Designing an antibody Fv against FliJ

A methionine sits on a helix of FliJ, the flagellar export protein from Aliiroseovarius, in a greasy strip edged by acidic side chains. That strip and a largely charged stretch of helix far along the sequence make up the site. All the complexes here are models, so every binding outcome is a prediction rather than a measurement.

Target sequence: MKKQLQQLGEVSNMILDLKLADLQTVAQQIGALQAENQKVRRDQERRVHELGQTEMPDLAQYAGQDERWNAWVQTKIKARNIELAKLSAEREDRMAAARTAMGRAEVIKSLLKKKSI

Starting Fv: VH: DVQLQESGPSLVKPSQTLSLTCSVTGDSITRKYWSWIRKFPGNRLEYMGYVSTVGLSSYNPSLKSRISITRDTSKNQYYLDLNSVTTEDTATYYCANDDGDYWGQGTLVTVSA VL: DIVLTQSPATLSVTPGNSVSLSCRASQSIKLALHWYQQKSHESPRLLIKYALLRESGIPSRFRGRGRGTRFRLSINSVETEDFGMYFCQQVMRQNRTFGGGTKLEIK

The predicted pose of the binder on its target:
């Protein structure tokens, strides 16, 4: 009776730890993708600044190159934002799983405390 | 109450892509993680990967260059694509939920010239 | 990745006797280990979750124990229906690797 409750307590705590680790993993993935978007935006800003500091003998050619560069940049950001949205939904699922695991672990902890007299 | 059924070809030629479908009934595929596992001749099991509740996949590193696991939530199905197969990919392929509670019956895929 | 080593590879037993199957992890996986049975021409069947928790409908003669890197599955008084393959699986990492299996066969 008490040994089975202790086993259930050990397993419930381990499940909580796994759910928290899963949550941390998703949070790190989100941060990495956000950092990649920030890097691309900084590179875009630097490119615009550098082009503005150069004499351009064919402005029409540079305008066409800049438009294609910006389209490529927007394609990259759009793809990452789609993945970020999926990861954000997964993070909410993992948060809910972690809250459920925490509640179960607390119930078992309370029952074990009651039995320890 | 949850049931899984593998479907696809039983024979694939080397260098081709092995494509399998798992049809899930009794639950929405958006509520669980779903995996593919295969059993080689000689009774060795290999975990291949999963697709998450939001459609993101994770793969066995040994297969990462040639595996894809995807899903179609409107059909309640998920899929395995394994590229550039060799005779060493001959196995019984299982779909399962990633917790291991529910398994398909398995489908034997033979890779032979 | 985490490697699981099962021993023995084959275990011959007379029905009625008890056996113990071993699974060893290359690094600590705490309690994150599942045990499966697979009989000929059947899908794997989950026996034990998280090293210790017997699944619903699994006979009480099956008992899991261990933690960290060393795990055992005990079968008290083996019955003829118990013969087949037994696998451990670690569930600590996303690549949920299996052990090589132990074949339980009639002596």
């Amino acid at each position: 009776m008490k040994k089975q409750l202790q086993q259930l307590g050990e397993v419930s705590n381990m499940i909580l730890d796994l759910k928290l680790a899963d949550l941390q993993t998703v949070a790190q993935q989100i941060g990495a993708l956000q950092a990649e978007n920030q890097k691309v935006r900084r590179d875009q800003e630097r490119r615009v600044h550098e082009l503005g500091q150069t004499e351009m003998p064919d402005l029409a050619q540079y305008a066409g190159q800049d438009e294609r560069w910006n389209a490529w940049v927007q394609t990259k950001i759009k793809a990452r934002n789609i993945e970020l949205a999926k990861l954000s939904a997964e993070r909410e699922d993992r948060m809910a799983a972690a809250r459920t695991a925490m509640g179960r672990a607390e119930v078992i902890k309370s029952l074990l405390k009651k039995k320890s007299i | 109450d949850v049931q899984l059924q593998e479907s696809g070809p039983s024979l694939v030629k080397p260098s081709q892509t092995l494509s399998l479908t798992c049809s899930v009934t009794g639950d929405s595929i958006t509520r669980k993680y779903w995996s593919w596992i295969r059993k080689f001749p000689g009774n060795r099991l290999e975990y291949m990967g999963y697709v998450s509740t939001v459609g993101l996949s994770s793969y066995n590193p040994s297969l990462k260059s040639r595996i894809s696991i995807t899903r179609d939530t409107s059909k309640n199905q998920y899929y395995l694509d394994l590229n550039s197969v060799t005779t060493e990919d001959t196995a019984t392929y299982y779909c399962a939920n990633d917790d291991g509670d529910y398994w398909g019956q398995g489908t034997l895929v033979t890779v032979s010239a | 990745d985490i490697v699981l080593t099962q021993s023995p590879a084959t275990l011959s037993v007379t029905p009625g006797n008890s056996v113990s199957l071993s699974c060893r992890a290359s690094q600590s996986i705490k309690l994150a280990l599942h045990w499966y049975q697979q009989k000929s021409h059947e899908s794997p069947r989950l026996l034990i979750k998280y090293a210790l928790l017997r699944e619903s409908g699994i006979p009480s003669r099956f008992r899991g124990r261990g933690r960290g890197t060393r795990f055992r599955l005990s079968i008290n008084s083996v019955e003829t229906e118990d013969f087949g393959m037994y696998f451990c699986q670690q569930v600590m990492r996303q690549n949920r690797t299996f052990g090589g299996g132990t074949k339980l066969e009639i002596k």

Binder residues carry H: or L: for the heavy or light chain, target residues have no prefix, and numbering runs sequentially along each chain.

At the start, the light chain covers the strip. L:Tyr50 lies against Val11, Met14 and Ile15, with L:Leu31, L:Leu52 and L:Leu53 nearby, and the framework residue L:Arg67 forms a salt bridge to Glu10. The heavy chain takes the other stretch, where H:Tyr33 hydrogen-bonds to Glu90 and Arg94, H:Thr53 hydrogen-bonds to Asp93, and H:Val54 and H:Leu56 add nonpolar contact.

Round 1 combines H:Y33H, H:S52P, L:L31F and L:Y50F. Think of this set as a predicted downgrade to binding. The variant cannot be placed reliably on the target, so there are no new contacts to read. It replaces the hydrogen-bonding H:Tyr33, puts a rigid proline in CDR-H2 and alters both L:Leu31 and L:Tyr50 over Met14, and the blame cannot be divided among them.

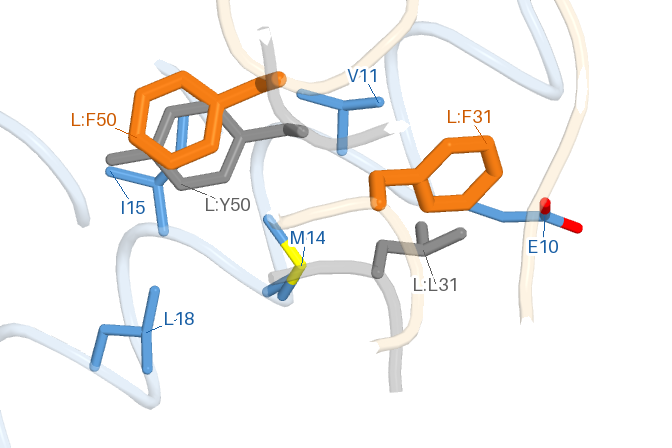
L:Y50F and L:L31F near target Glu10, Val11, Met14 and Ile15, with old side chains gray, new ones orange and the target's residues blue. Only one of the repeated predictions is pictured each time, with dashes for its possible hydrogen bonds; the text follows the consensus of the predictions, so the two can differ.

Round 2 tries H:Y33N, H:Y50F, L:Y50H and L:L52V, and the computed outcome is a large loss of binding. Again the pose is uncertain. H:Tyr50 only grazes Arg94 to begin with, whereas L:Tyr50 and L:Leu52 both cover Val11. Shrinking them could uncover the strip, but this round cannot separate that from the heavy-chain changes.

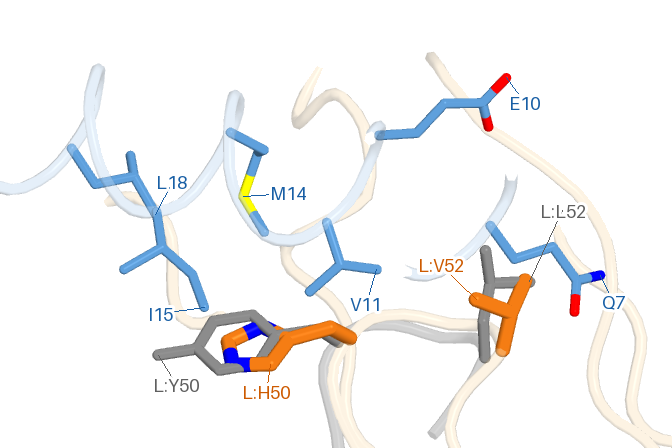
L:Y50H and L:L52V with target Gln7, Val11, Met14 and Ile15.

Round 3 takes L:Y50H alone. Owing to this mutation, the modelled complex weakens sharply and has no dependable pose, so it could by itself account for round 2. Histidine keeps a ring, but a smaller and more polar one, probably a poor cover for Val11, Met14 and Ile15.

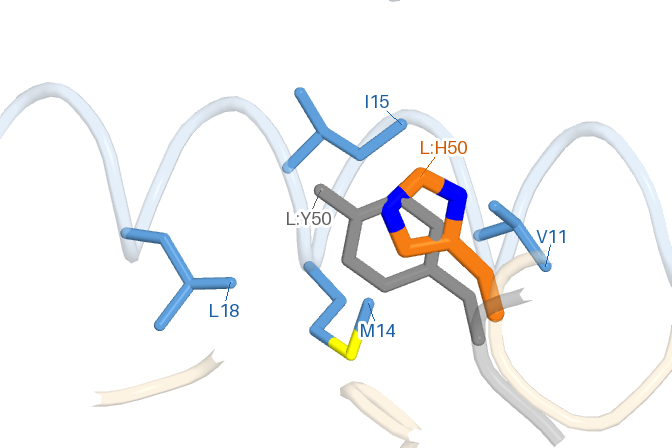
L:Y50H beside target Val11, Met14, Ile15 and Leu18.

In round 4, the model says L:L52Y weakens the interface. The leucine in CDR-L2 rests against Gln7 and Val11, while the tyrosine variant has no trustworthy placement. A long, rigid ring may not fit where the leucine does, though that is only an inference. The starting design remains the running best.

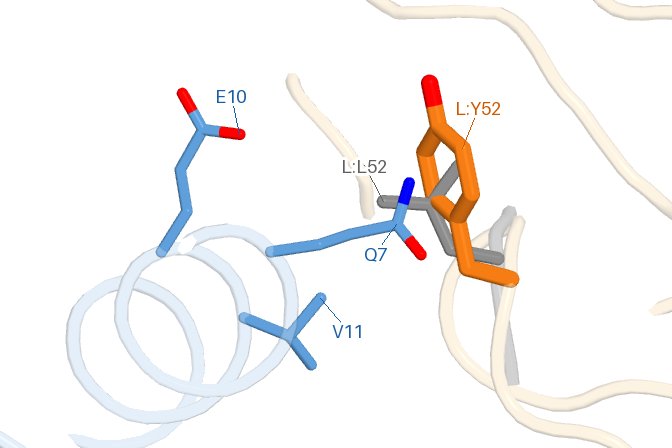
L:L52Y with target Gln7, Glu10 and Val11.

In round 5, the L:K30R variant is predicted to bind more tightly than the running best. The lysine in CDR-L1 only brushes Met14 and Asp17, whereas arginine lies along the methionine and forms a salt bridge with the aspartate. A long stem with a charged tip suits this border between greasy and acidic surface, and arginine seems to exploit it better in this design. The mutation is carried forward.

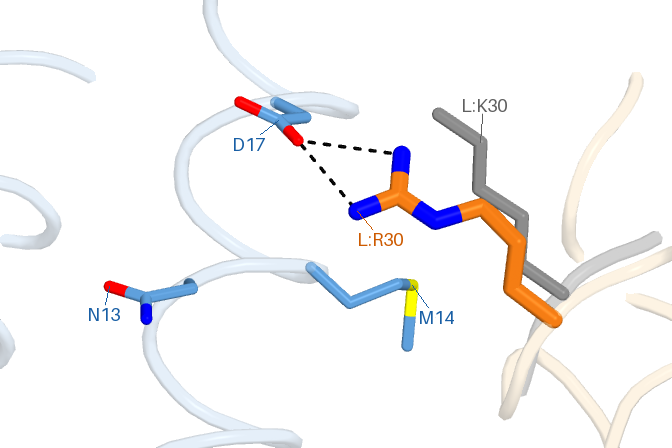
L:K30R near target Asn13, Met14 and Asp17.

Round 6 makes L:R30G. Think of it as a step down in predicted binding. With no side chain, the position loses both the Met14 contact and the Asp17 salt bridge. Glycine may also loosen the loop, but the missing reach is the simpler explanation.

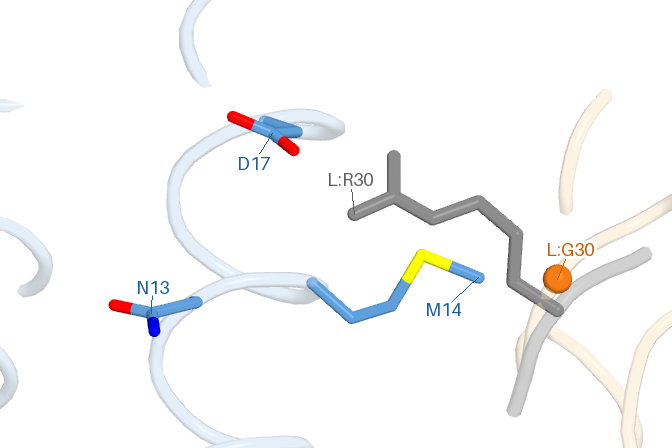
L:R30G with target Asn13, Met14 and Asp17.

Round 7 tests L:Y50R, and the predicted outcome is a large loss of binding. No reliable pose emerges. Arginine has length, but it would bring a charge onto Val11, Met14 and Ile15, none of which can compensate it. Taken with the histidine result, this suggests the position wants a broad, mostly nonpolar face.

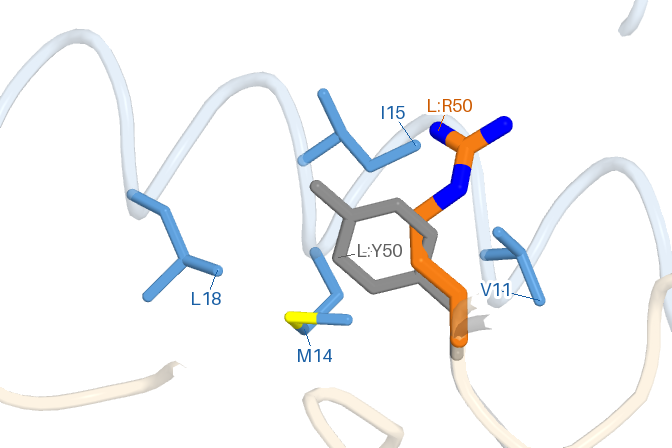
L:Y50R, with the variant laid onto the earlier design's pose, beside target Val11, Met14 and Ile15.

Round 8 makes H:L56Y, and owing to it the modelled complex strengthens. The leucine in CDR-H2 contacts Lys86 and Leu87; the tyrosine keeps Leu87 and trades Lys86 for Glu90. H:Tyr33 also picks up a hydrogen bond to Asp93, so the gain may come from a small reseating of the heavy chain as much as from the ring. This becomes the running best.

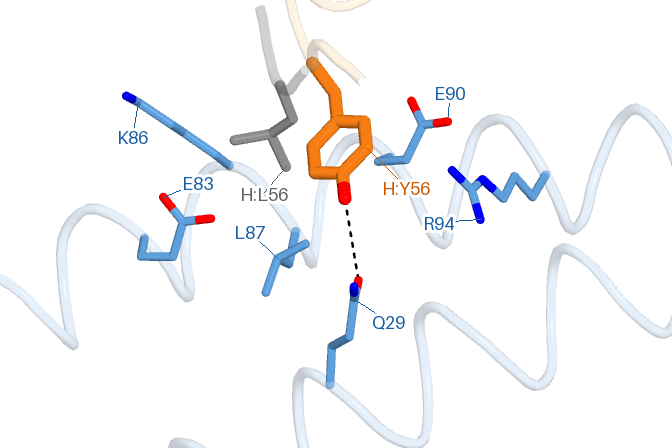
H:L56Y among target residues including Lys86, Leu87, Glu90 and Arg94.

Round 9 brings H:T53R, H:V54S, H:Y56L and L:L31Y together, and the model says they strengthen the interface. H:Arg53 lies against Asp93 and forms a salt bridge where threonine made a hydrogen bond. H:Ser54 keeps valine's contact with Ala89, gives up Asp93 and hydrogen-bonds to Glu90. The restored H:Leu56 touches Leu87 and Glu90 just as tyrosine did. L:Tyr31 keeps leucine's contacts with Glu10, Val11 and Met14 and adds a hydrogen bond to Glu10.

Meanwhile H:Tyr33 loses its bond to Asp93, and L:Leu53 comes off Val11. Better pairing with the target's carboxylates is a plausible reason for the gain, but no single mutation can claim it. All four are carried forward.

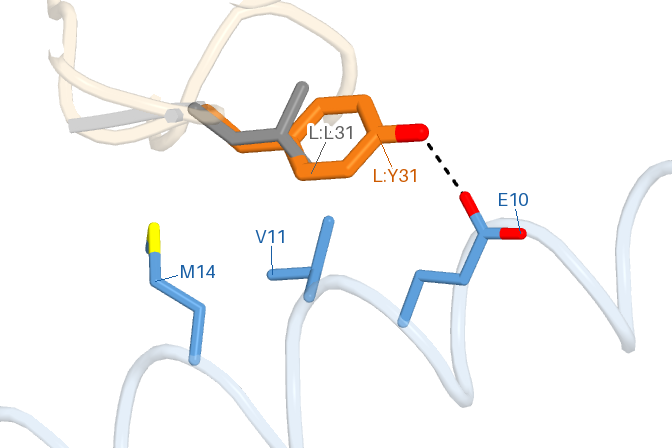
L:L31Y with target Glu10, Val11 and Met14.

In round 10, the L:Y31F variant is expected to bind about as tightly as the running best. Removing the hydroxyl removes the hydrogen bond to Glu10, while the ring still covers Glu10, Val11 and Met14. That bond seems worth little, perhaps because water serves an exposed carboxylate equally well. Tyrosine stays.

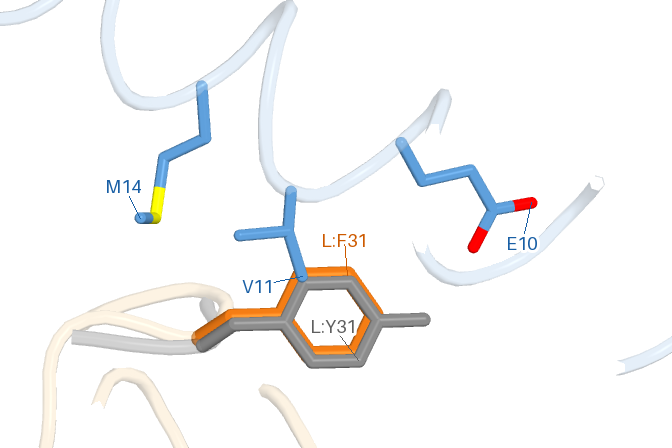
L:Y31F with target Glu10, Val11 and Met14.

Round 11 combines H:K32F, H:R53S, H:S58Y and L:R30S. Think of these as a downgrade to predicted binding. H:32 and H:58 make no lasting contact with the target before or after. H:Ser53 keeps only a hydrogen bond to Asp93, and L:Ser30 loses Asp17 and just skims Met14. H:Tyr33 gains a hydrogen bond to Arg94, but that does not rescue the design. Shortening both arginines is the likely cost, though their shares are unknown.

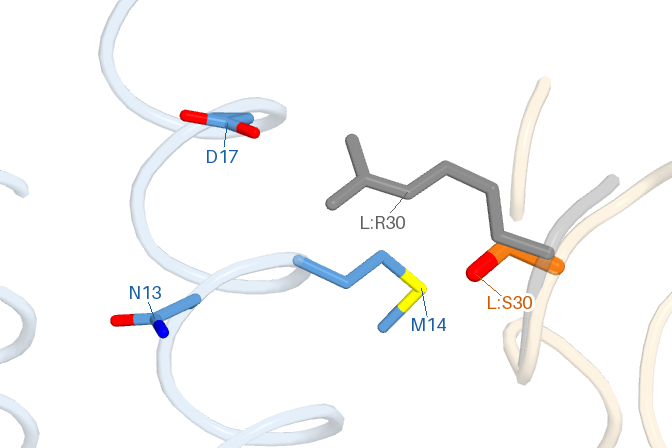
L:R30S near target Asn13, Met14 and Asp17.

Round 12 tries L:Y31L, and the computed outcome is no real change in binding. Leucine covers the same residues without the Glu10 hydrogen bond, and L:Leu53 regains Val11. With tyrosine, phenylalanine and leucine all comparable, nonpolar coverage appears to be what counts here, and the gain in round 9 probably lies with the heavy-chain mutations. The running best is unchanged.

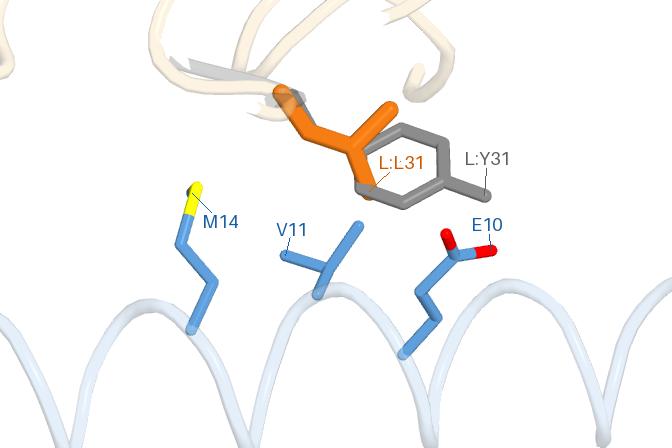
L:Y31L beside target Glu10, Val11 and Met14.

Round 13 makes the reversal L:R30K, and with it the modelled complex holds about as well as before. Lysine now lies properly against Met14, though without the salt bridge to Asp17. This qualifies round 5, because arginine's advantage evidently depends on the rest of the design. A long side chain reaching Met14 may matter more than the ion pair. Arginine is retained.

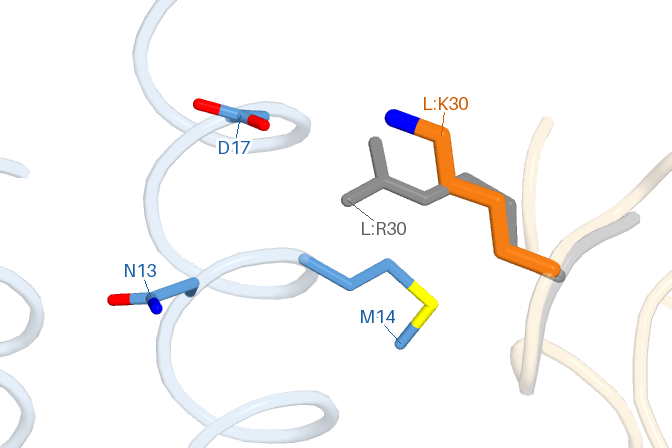
L:R30K with target Asn13, Met14 and Asp17.

In round 14, the model says L:A32M weakens the interface severely. The alanine in CDR-L1 sits against Met14. Methionine keeps that contact and reaches Leu18, and H:Ser54 adds contact with Glu90, but L:Tyr50 comes off Met14, L:Met92 comes off Leu18, and L:Tyr31 no longer rests against Glu10. The larger side chain seems to act as a wedge, winning its own contact at its neighbours' expense.

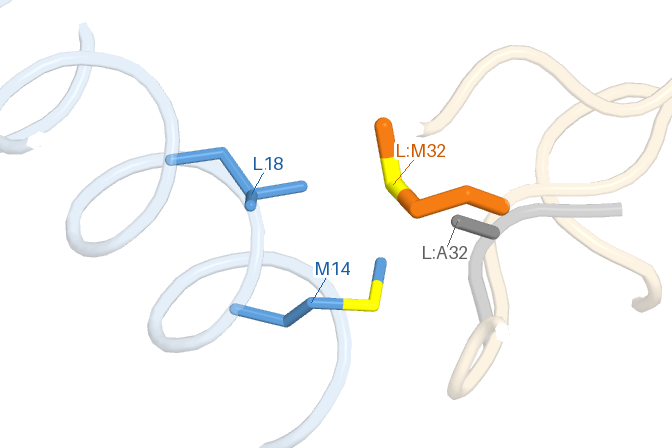
L:A32M with target Met14 and Leu18.

In round 15, the L:I29L variant is predicted to bind about as tightly as the running best. Either isomer makes only glancing contact with Met14. This position probably does more to support CDR-L1 than to grip the target, and isoleucine stays.

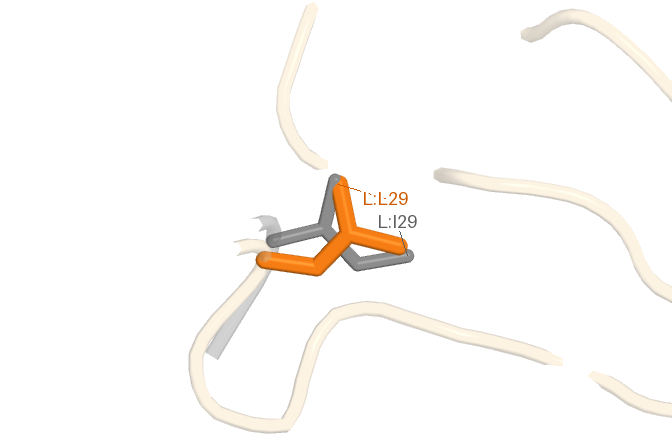
L:I29L, with no target residue close enough to be drawn.

Round 16 makes H:S54T. Think of it as neutral for predicted binding. Threonine preserves the hydrogen bond to Glu90, while its close contacts shift from Ala89 to Glu90 and Asp93. Either small hydroxyl side chain seems to serve, and serine is kept.

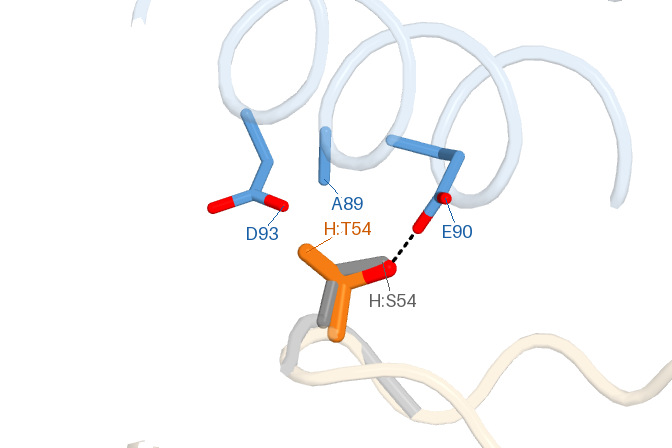
H:S54T beside target Ala89, Glu90 and Asp93.

Round 17 combines H:Y50N, H:R53Y, H:L56M and L:L52Q, and the predicted outcome is a large loss of binding. The model cannot settle on a pose. The set removes the charge facing Asp93, alters the residue against Leu87 and Glu90, shrinks H:Tyr50 near Arg94 and makes the contact with Gln7 polar. Losing H:Arg53 would fit round 11, but none of these is tested alone.

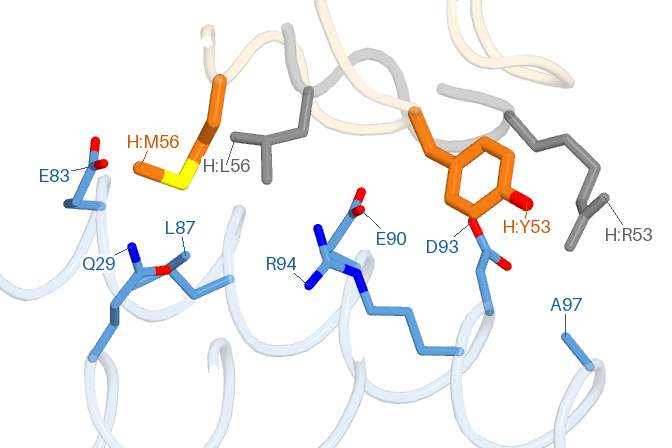
H:L56M and H:R53Y among target residues including Leu87, Glu90, Asp93 and Arg94.

Round 18 tests H:Y33Q, and with this mutation the modelled complex stays about as strong as before. The tyrosine in CDR-H1 hydrogen-bonds to Glu90, whereas glutamine makes no persistent contact. The bond looks dispensable in this design, perhaps because H:Ser52 and H:Ser54 also engage Glu90. The mutation is not adopted.

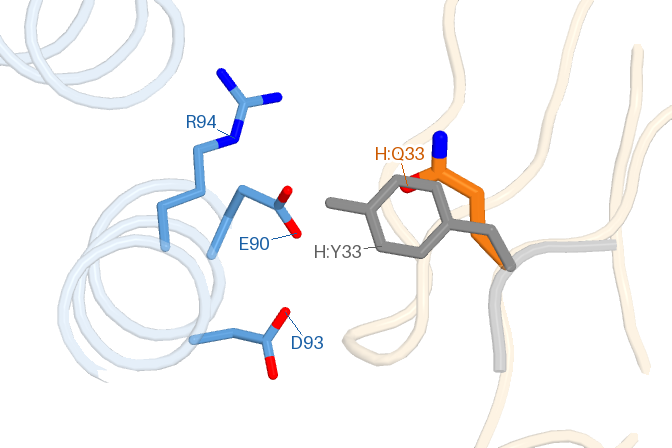
H:Y33Q near target Glu90, Asp93 and Arg94.

The best design overall is the one from round 9, which differs from the start by H:T53R, H:V54S, L:K30R and L:L31Y. Its predicted binding is far better than the starting design's, and its interface is modelled with confidence.

Final Fv: VH: DVQLQESGPSLVKPSQTLSLTCSVTGDSITRKYWSWIRKFPGNRLEYMGYVSRSGLSSYNPSLKSRISITRDTSKNQYYLDLNSVTTEDTATYYCANDDGDYWGQGTLVTVSA VL: DIVLTQSPATLSVTPGNSVSLSCRASQSIRYALHWYQQKSHESPRLLIKYALLRESGIPSRFRGRGRGTRFRLSINSVETEDFGMYFCQQVMRQNRTFGGGTKLEIK

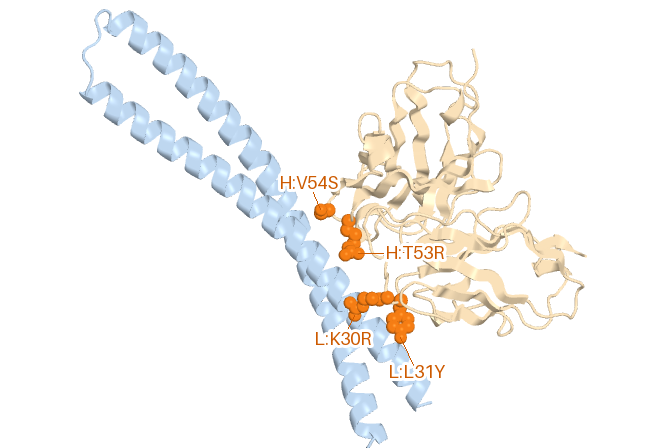
The whole final complex, with the target pale blue, the binder pale orange and the side chains that differ from the start as orange spheres.

What the predictions favor on this target is a close nonpolar fit over Val11, Met14 and Ile15, with polar partners for the surrounding acids. Over the strip, that means tyrosine at L:50, a small residue such as alanine at L:32, and leucine or an aromatic at L:31. L:30 wants a long, basic side chain lying along Met14 toward Asp17. L:Leu52 against Gln7 is worth keeping. L:Arg67 at Glu10, L:Leu53 at Leu8 and L:Met92 at Leu18 complete this side, though they are never varied.

On the other stretch, the favored arrangement has arginine at H:53 facing Asp93, serine or threonine at H:54 bonding to Glu90, and leucine or tyrosine at H:56 against Leu87. The evidence for the arginine comes only from combined mutations.

The predictions argue against histidine or arginine at L:50, extra bulk at L:32 or L:52, and stripping the side chain from L:30. They also discourage prizing every hydrogen bond, since those from L:Tyr31 and H:Tyr33 can each be removed with little computed effect.